The target is a polyketide cyclase from Archangium.

Target sequence: MVELEQSVLIRRPLAEVFALASDPKNDPDWSAVVEQVEATGPLGVGVHLIQRVHLLGRRAHVPVEVLEYEPPVRVVLRASIPHIQVMGWRLFEPAPDGTRVIFRTQARLSGLFTLTTPLFVRTARKHLEEDLGQLRRLLESASLPQPLQAT

Starting minibinder sequence: SQAEEKDIAYQLAGGIGDMVNVLGPSVLEDLGVDPDELLENPTHESNLEVLRKMIAVLEARSTSPDVKEVVRRFKAKLAKRQ

Modelled complex:
Amino acid sequence: MVELEQSVLIRRPLAEVFALASDPKNDPDWSAVVEQVEATGPLGVGVHLIQRVHLLGRRAHVPVEVLEYEPPVRVVLRASIPHIQVMGWRLFEPAPDGTRVIFRTQARLSGLFTLTTPLFVRTARKHLEEDLGQLRRLLESASLPQPLQAT
Amino acid sequence: SQAEEKDIAYQLAGGIGDMVNVLGPSVLEDLGVDPDELLENPTHESNLEVLRKMIAVLEARSTSPDVKEVVRRFKAKLAKRQ
């Protein structure tokens, strides 16, 4: 079992941060490894996504299921491909100057993937840290338009 | 079987990816393995040869406890498959 957790403080309101960072359809905008995402519908429990991931010349289509959806504080995702099963938590807490975002991952590896687990952990931690840094920069550098502009 | 060796090659390609992420893209040149060719028609012997090459590259670059542990695991796996 590989367990990873990383957090970042983003100086933006909770609702704004949750809207972008909770939805895996937005991951290509800030994650270096997610190229494209297709989903069966709006984010919610039972929604399925296919993430196209590109890592080191290898492309994989990763099915992802939304297991829990509790706006504006939590999303739980499950992904499975042969020999790799992942549970992912995206947690959001208010803070005095913004929003604390916590990404927690549990990965179960089997077969030959267990031979390089120490390297996998190091790589995954580095990518998660870099991705959360990009997520913060994206949210803090932009004025995100409000979805509804009622007059 | 062919399906089993394709699954093994898929997993070895993943391990090569882990090596490149930690040790740098020059790992691919040192391996002398094209990942696409690896996956096309793998056999028991071709997969063993890839495993041996991965061990050699890891040993040549073994500078951290993490890489040393991976070498240990790969050698144990190689011994079981031969």

All structures and outcomes here are predictions drawn from modelled interfaces, not measurements.

## Variant 1: positions 11 and 17

Together, Gln11Ser and Gly17Val in the binder's first helix are predicted to diminish binding sharply. Gln11 packs against target His83, Leu112 and Phe113 and hydrogen-bonds to His83 and the Leu112 backbone, while Gly17 only grazes target Leu56. The variant cannot be placed reliably. Serine may be too short to bridge these target loops, or valine may crowd the interface.

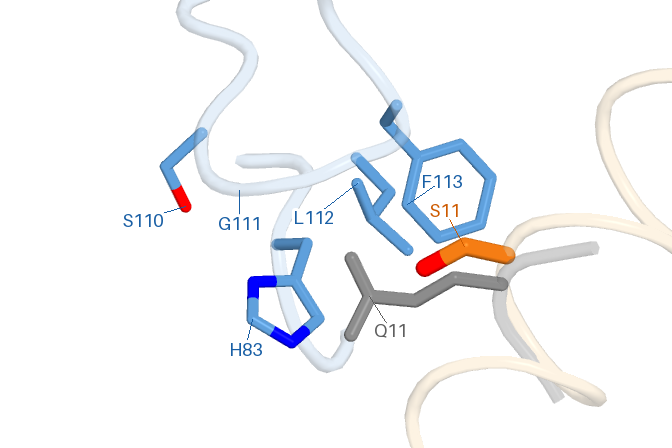
Gln11Ser near target His83, Leu112 and Phe113, with the old side chain gray, the new one orange and target residues blue. Throughout, dashed lines are the polar contacts of just the one model drawn; the text goes by what most predictions agree on, which may be fewer bonds.

## Variant 2: positions 7, 18 and 74

The predicted effect of Asp7Glu, Asp18Gly and Phe74Met is strongly negative. In the starting binder, Asp7 hydrogen-bonds to target His83 and Asp18 to target Thr116, while Phe74, on helix 5, rests against target Leu115 and Thr116. No dependable complex emerges, and with several contact points altered at once, the loss cannot be assigned to one swap.

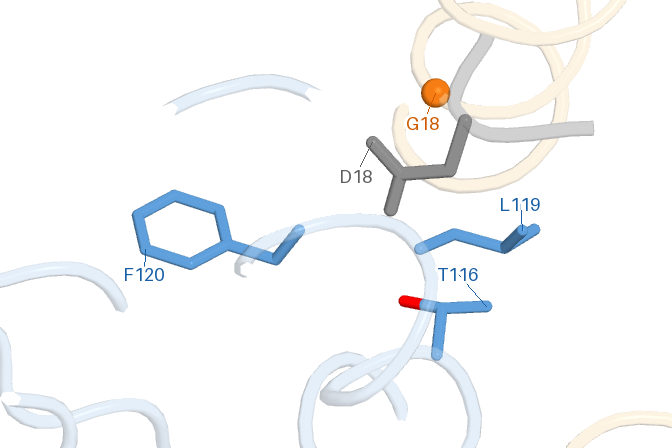
Asp18Gly beside target Thr116, Leu119 and Phe120.

## Variant 3: positions 10 and 15

With Tyr10Arg and Gly15Ala, predicted affinity is lower than at the start. Binder Tyr10 lies against target Pro82, His83 and Phe113 and hydrogen-bonds to the Pro82 backbone, whereas arginine merely brushes Phe113. Position 15 skims target Thr116 before and after, and binder Val20 loses its packing against target Leu56. Removal of the ring seems the likelier cause.

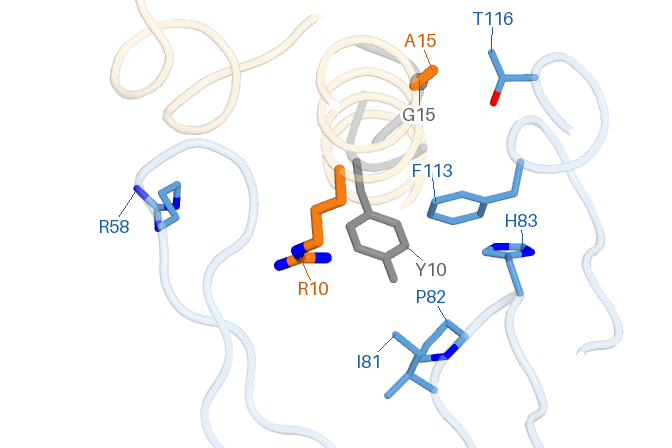
Tyr10Arg and Gly15Ala with target Pro82, His83, Phe113 and Thr116.

## Variant 4: position 10

Tyr10Met alone scores below the starting design. Methionine makes no lasting contact with the target, giving up both the tyrosine's packing and its hydrogen bond. A flexible hydrophobic chain appears to be a poor substitute for a flat ring against the target's Pro82 and His83.

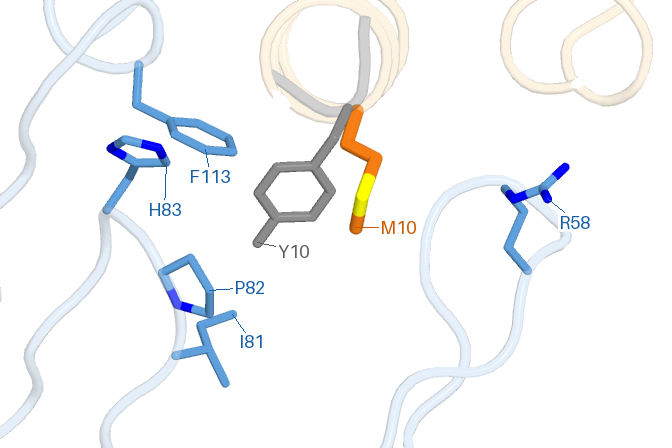
Tyr10Met near target Pro82, His83 and Phe113.

## Variant 5: positions 69, 73 and 77

Combining Glu69Gln, Arg73Thr and Lys77Arg on helix 5 is predicted to be severely damaging. Originally, Glu69 meets target Pro118, Arg73 lies along Leu115 and Pro118 and hydrogen-bonds to the Thr114 backbone, and Lys77 touches Leu112 and Leu115. The variant has no trustworthy bound arrangement, so its contacts cannot explain the loss.

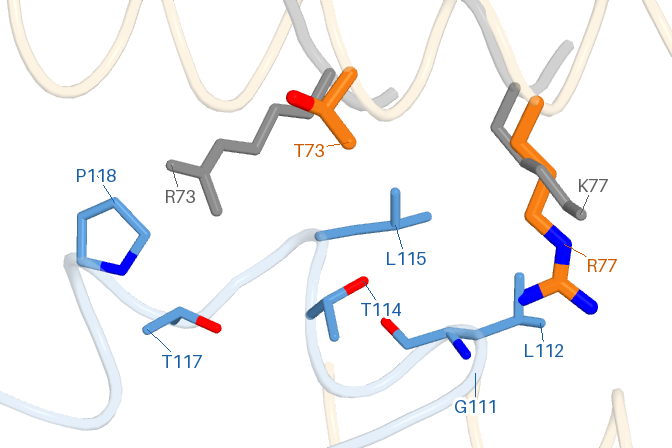
Arg73Thr and Lys77Arg, laid onto the earlier design's pose, near target Leu112, Thr114, Leu115 and Pro118.

## Variant 6: positions 35 and 73

Pro35Ile with Arg73Asn is predicted to boost binding, and both swaps are carried forward. On binder helix 3, Ile35 reaches target Arg58, where proline had no stable contact. Asn73 gives up arginine's contact with target Pro118, still touches Leu115, and hydrogen-bonds to the backbone of Leu115 instead of Thr114. Either the added nonpolar contact or the short amide's fit to the backbone could account for the gain.

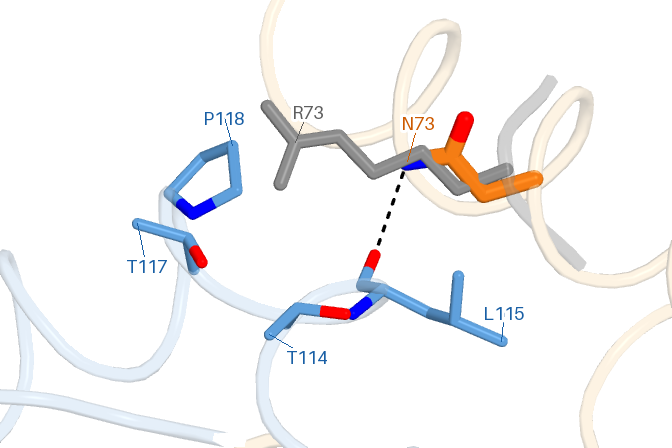
Arg73Asn beside target Thr114, Leu115 and Pro118.

## Variant 7: position 21

Asn21Leu scores far below the best design so far. Binder Asn21 sits against target Thr123, and its backbone hydrogen-bonds to target Lys126. With leucine, the binder finds no convincing placement. This polar stretch of the target helix, which includes His127, probably suits a side chain capable of hydrogen bonding.

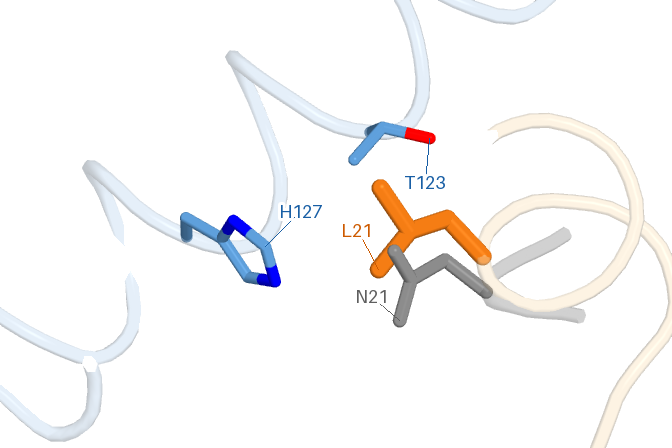
Asn21Leu, superimposed on the earlier design's pose, with target Thr123 and His127.

## Variant 8: positions 10 and 73

Predicted affinity is much lower with Tyr10Ile and Asn73Arg. Ile10 keeps none of the tyrosine's contacts with target Pro82, His83 and Phe113. Arg73 returns to bonding with the target's Thr114 backbone, and binder Ile8 gains contact with target Leu112. The result fits the earlier losses on replacing Tyr10, though the reversion at position 73 may add to the cost.

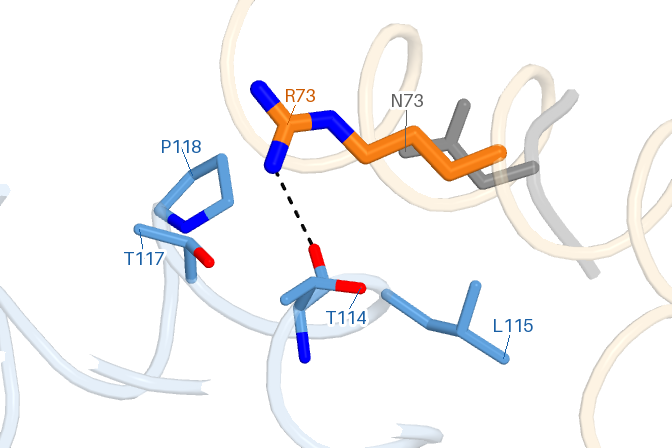
Asn73Arg near target Thr114, Leu115 and Pro118.

## Variant 9: position 12

On its own, Leu12Phe has a strongly negative predicted effect. Binder Leu12 makes a hydrophobic contact with target Leu112, and the phenylalanine variant yields no reliable complex. Since both side chains are nonpolar, the larger ring may simply lack room among its present neighbours.

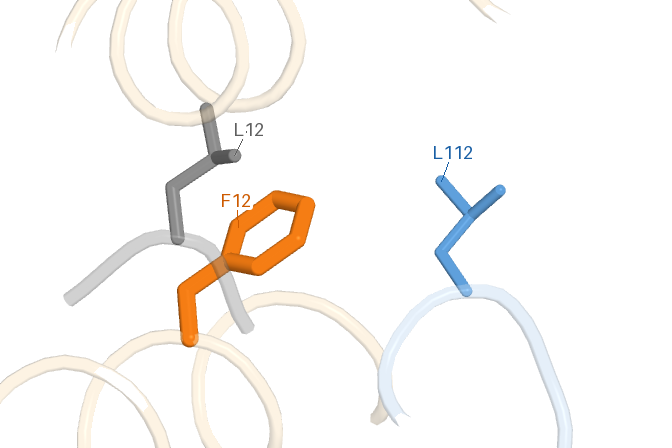
Leu12Phe next to target Leu112.

## Variant 10: positions 11 and 70

The pairing of Gln11Trp and Val70Leu is predicted to be highly damaging. Tryptophan is unlikely to reproduce glutamine's hydrogen bonds to target His83 and the Leu112 backbone, and leucine adds bulk where Val70 nestles among target Thr116, Pro118 and Leu119. Crowding at either site is plausible, but the variant's placement is too uncertain to tell.

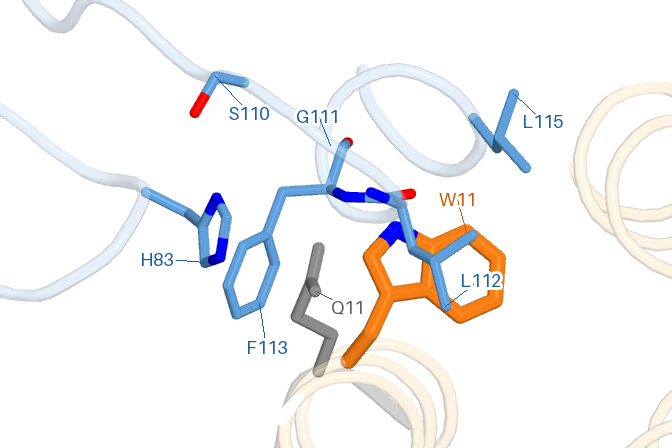
Gln11Trp, laid onto the earlier design's pose, among target His83, Leu112 and Phe113.

## Variant 11: positions 20 and 73

Val20Leu and Asn73Trp together are predicted to diminish binding greatly. Val20 has only a glancing contact with target Leu56, whereas Asn73 hydrogen-bonds to the target's Leu115 backbone. Putting a bulky indole in place of that small amide may be the greater disturbance, although no credible complex is available to support this.

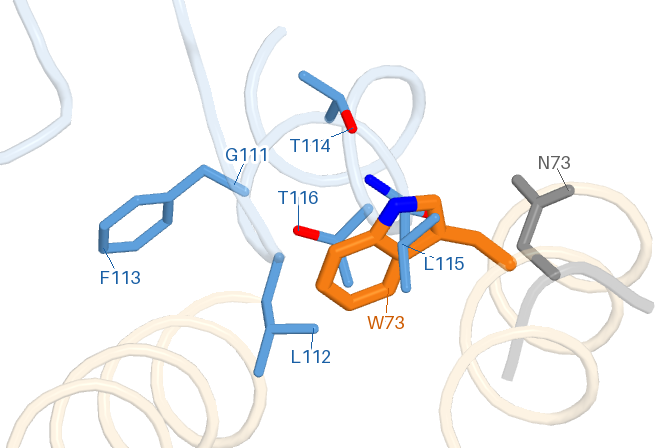
Asn73Trp, superimposed on the earlier design's pose, near target Thr114, Leu115 and Thr116.

## Variant 12: position 77

Lys77Glu is predicted to be advantageous and joins the best design so far. Glutamate rests against target Leu112 and Leu115 just as lysine did, so the contacts do not explain the improvement. The charge reversal may improve electrostatics within the binder or across the interface.

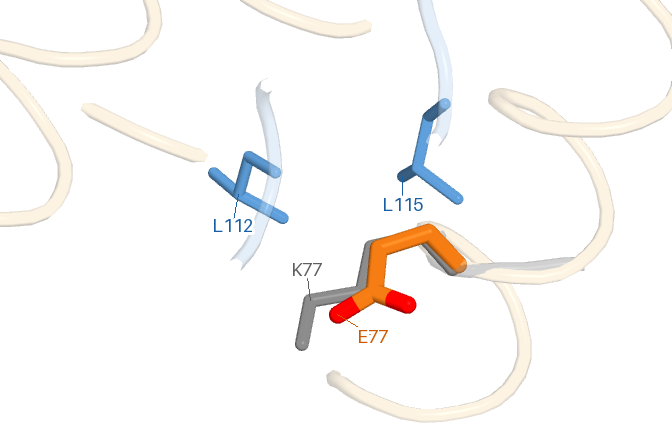
Lys77Glu beside target Leu112 and Leu115.

## Variant 13: positions 12 and 74

Leu12Phe with Phe74Gly is predicted to be tolerated, scoring about level with the best design so far, and is not retained. Phe12 keeps the contact with target Leu112, while Gly74 loses Thr116 and scarcely reaches Leu115. Binder Gln11 gains a hydrogen bond to the target's Phe113 backbone, and Asp18 shifts its bond from target Thr123 to Thr116. Removing one ring may make room for the other, which would explain the contrast with Leu12Phe alone, though Glu77 is now present too.

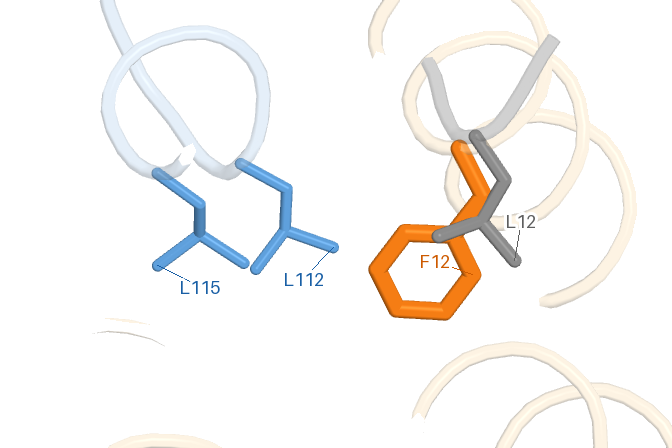
Leu12Phe with target Leu112 and Leu115.

## Variant 14: position 73

The predicted effect of Asn73Met is negative. Methionine still touches target Leu115 but loses the hydrogen bond to its backbone, and binder Glu69 no longer contacts target Pro118. Nonpolar packing alone seems to serve this site less well than a small amide that also engages the backbone.

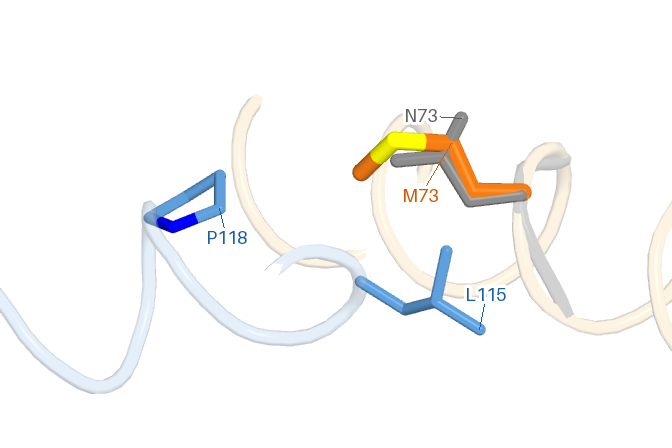
Asn73Met near target Leu115 and Pro118.

## Variant 15: positions 21 and 22

A variant carrying Asn21Ser and Val22Trp scores below the best design so far. Ser21 stays against target Thr123 but lacks the hydrogen bonds that Asn21 now makes to target His127 and, through its backbone, to Lys126. Trp22 meets the same target residues as valine, Leu119 and Arg122. The missing bonds offer a likely explanation, although tryptophan's bulk may contribute.

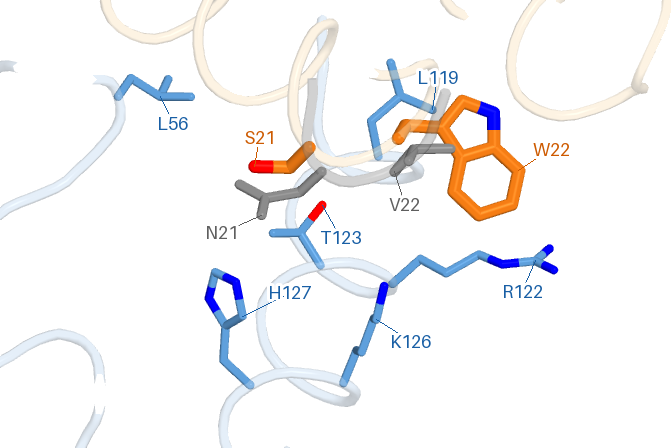
Asn21Ser and Val22Trp with target Leu119, Arg122, Thr123, Lys126 and His127.

## Variant 16: position 11

With Gln11Leu, predicted affinity is far lower. Leucine preserves packing against target Leu112 and Phe113 but cannot form glutamine's hydrogen bonds to His83 and the Leu112 backbone. Neighbouring binder Tyr10 also loses its hold on target Pro82 and His83. This single swap suggests that the amide both links two target loops and helps seat the tyrosine.

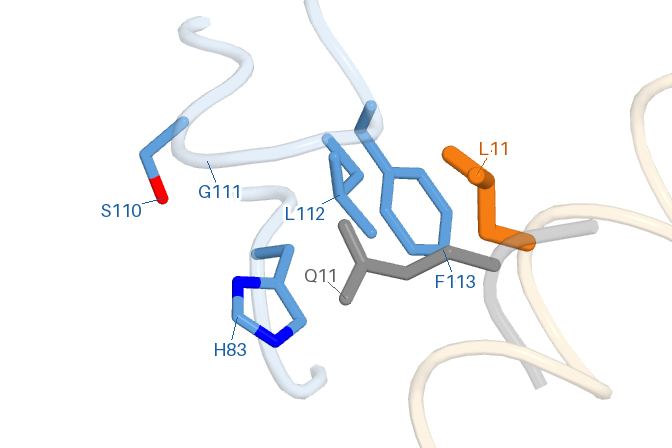
Gln11Leu among target His83, Leu112 and Phe113.

## Variant 17: positions 8, 18 and 21

The combined predicted effect of Ile8Val, Asp18Leu and Asn21Glu is positive, and all three are kept. Asp18 had touched target Leu119 and hydrogen-bonded to Thr123; leucine instead settles into a largely hydrophobic patch formed by target Leu56, Phe113, Thr116, Leu119, Phe120 and Thr123. Val8 maintains contact with target Leu112. Glu21 retains the Thr123 contact and the His127 hydrogen bond, but not the bond to Lys126.

Nearby, binder Tyr10 gains target Arg58 while losing its Phe113 contact and Pro82 hydrogen bond, and Gln11 exchanges packing against Phe113 for a bond to its backbone. Replacing a charge with leucine in a nonpolar patch plausibly drives the gain, but no variant isolates that swap.

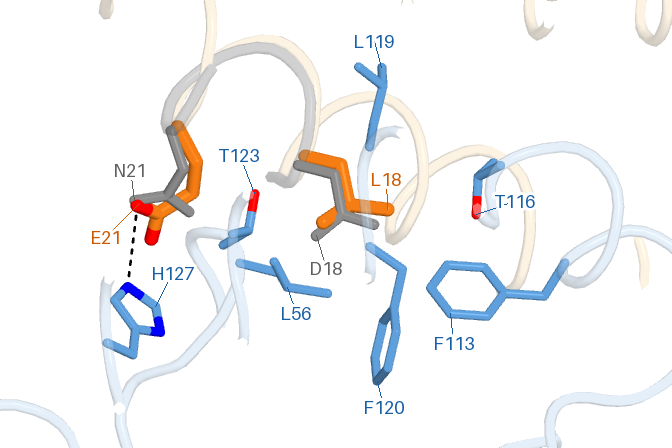
Asp18Leu and Asn21Glu with target Leu56, Phe113, Thr116, Leu119, Phe120, Thr123 and His127.

## The resulting design and the target's preferences

Variant 17 is the best design overall, with a confidently modelled interface and a predicted affinity far higher than the starting binder's. It carries Ile8Val, Asp18Leu, Asn21Glu, Pro35Ile, Arg73Asn and Lys77Glu.

Final sequence: SQAEEKDVAYQLAGGIGLMVEVLGPSVLEDLGVDIDELLENPTHESNLEVLRKMIAVLEARSTSPDVKEVVRNFKAELAKRQ

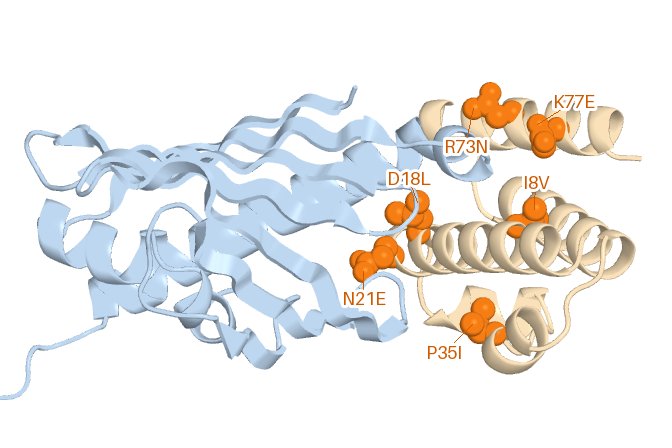
The final complex, with the target pale blue, the binder pale orange and side chains that differ from the start as orange spheres.

The predictions favor a binder whose helices 1 and 5 cover the target's hydrophobic surface from Leu112 to Phe120 and place hydrogen bonds around it. On helix 1, this means an aromatic Tyr10 against target Pro82 and His83, a Gln11 amide joining His83 to the backbone of Leu112 and Phe113, and Asp7 also bonding to His83. Further along, the favored combination is a nonpolar Leu18 and a polar residue at position 21 long enough to reach target His127, with small valines at 8 and 22 completing the packing. On helix 5, hydrophobic Val70 and Phe74 cover the target from Leu115 to Leu119, Asn73 bonds to the Leu115 backbone, and glutamate is preferred to lysine at 77.

The predictions argue against replacing Tyr10, putting hydrophobic side chains at binder positions 11, 21 or 73, and enlarging Leu12 while Phe74 remains in place.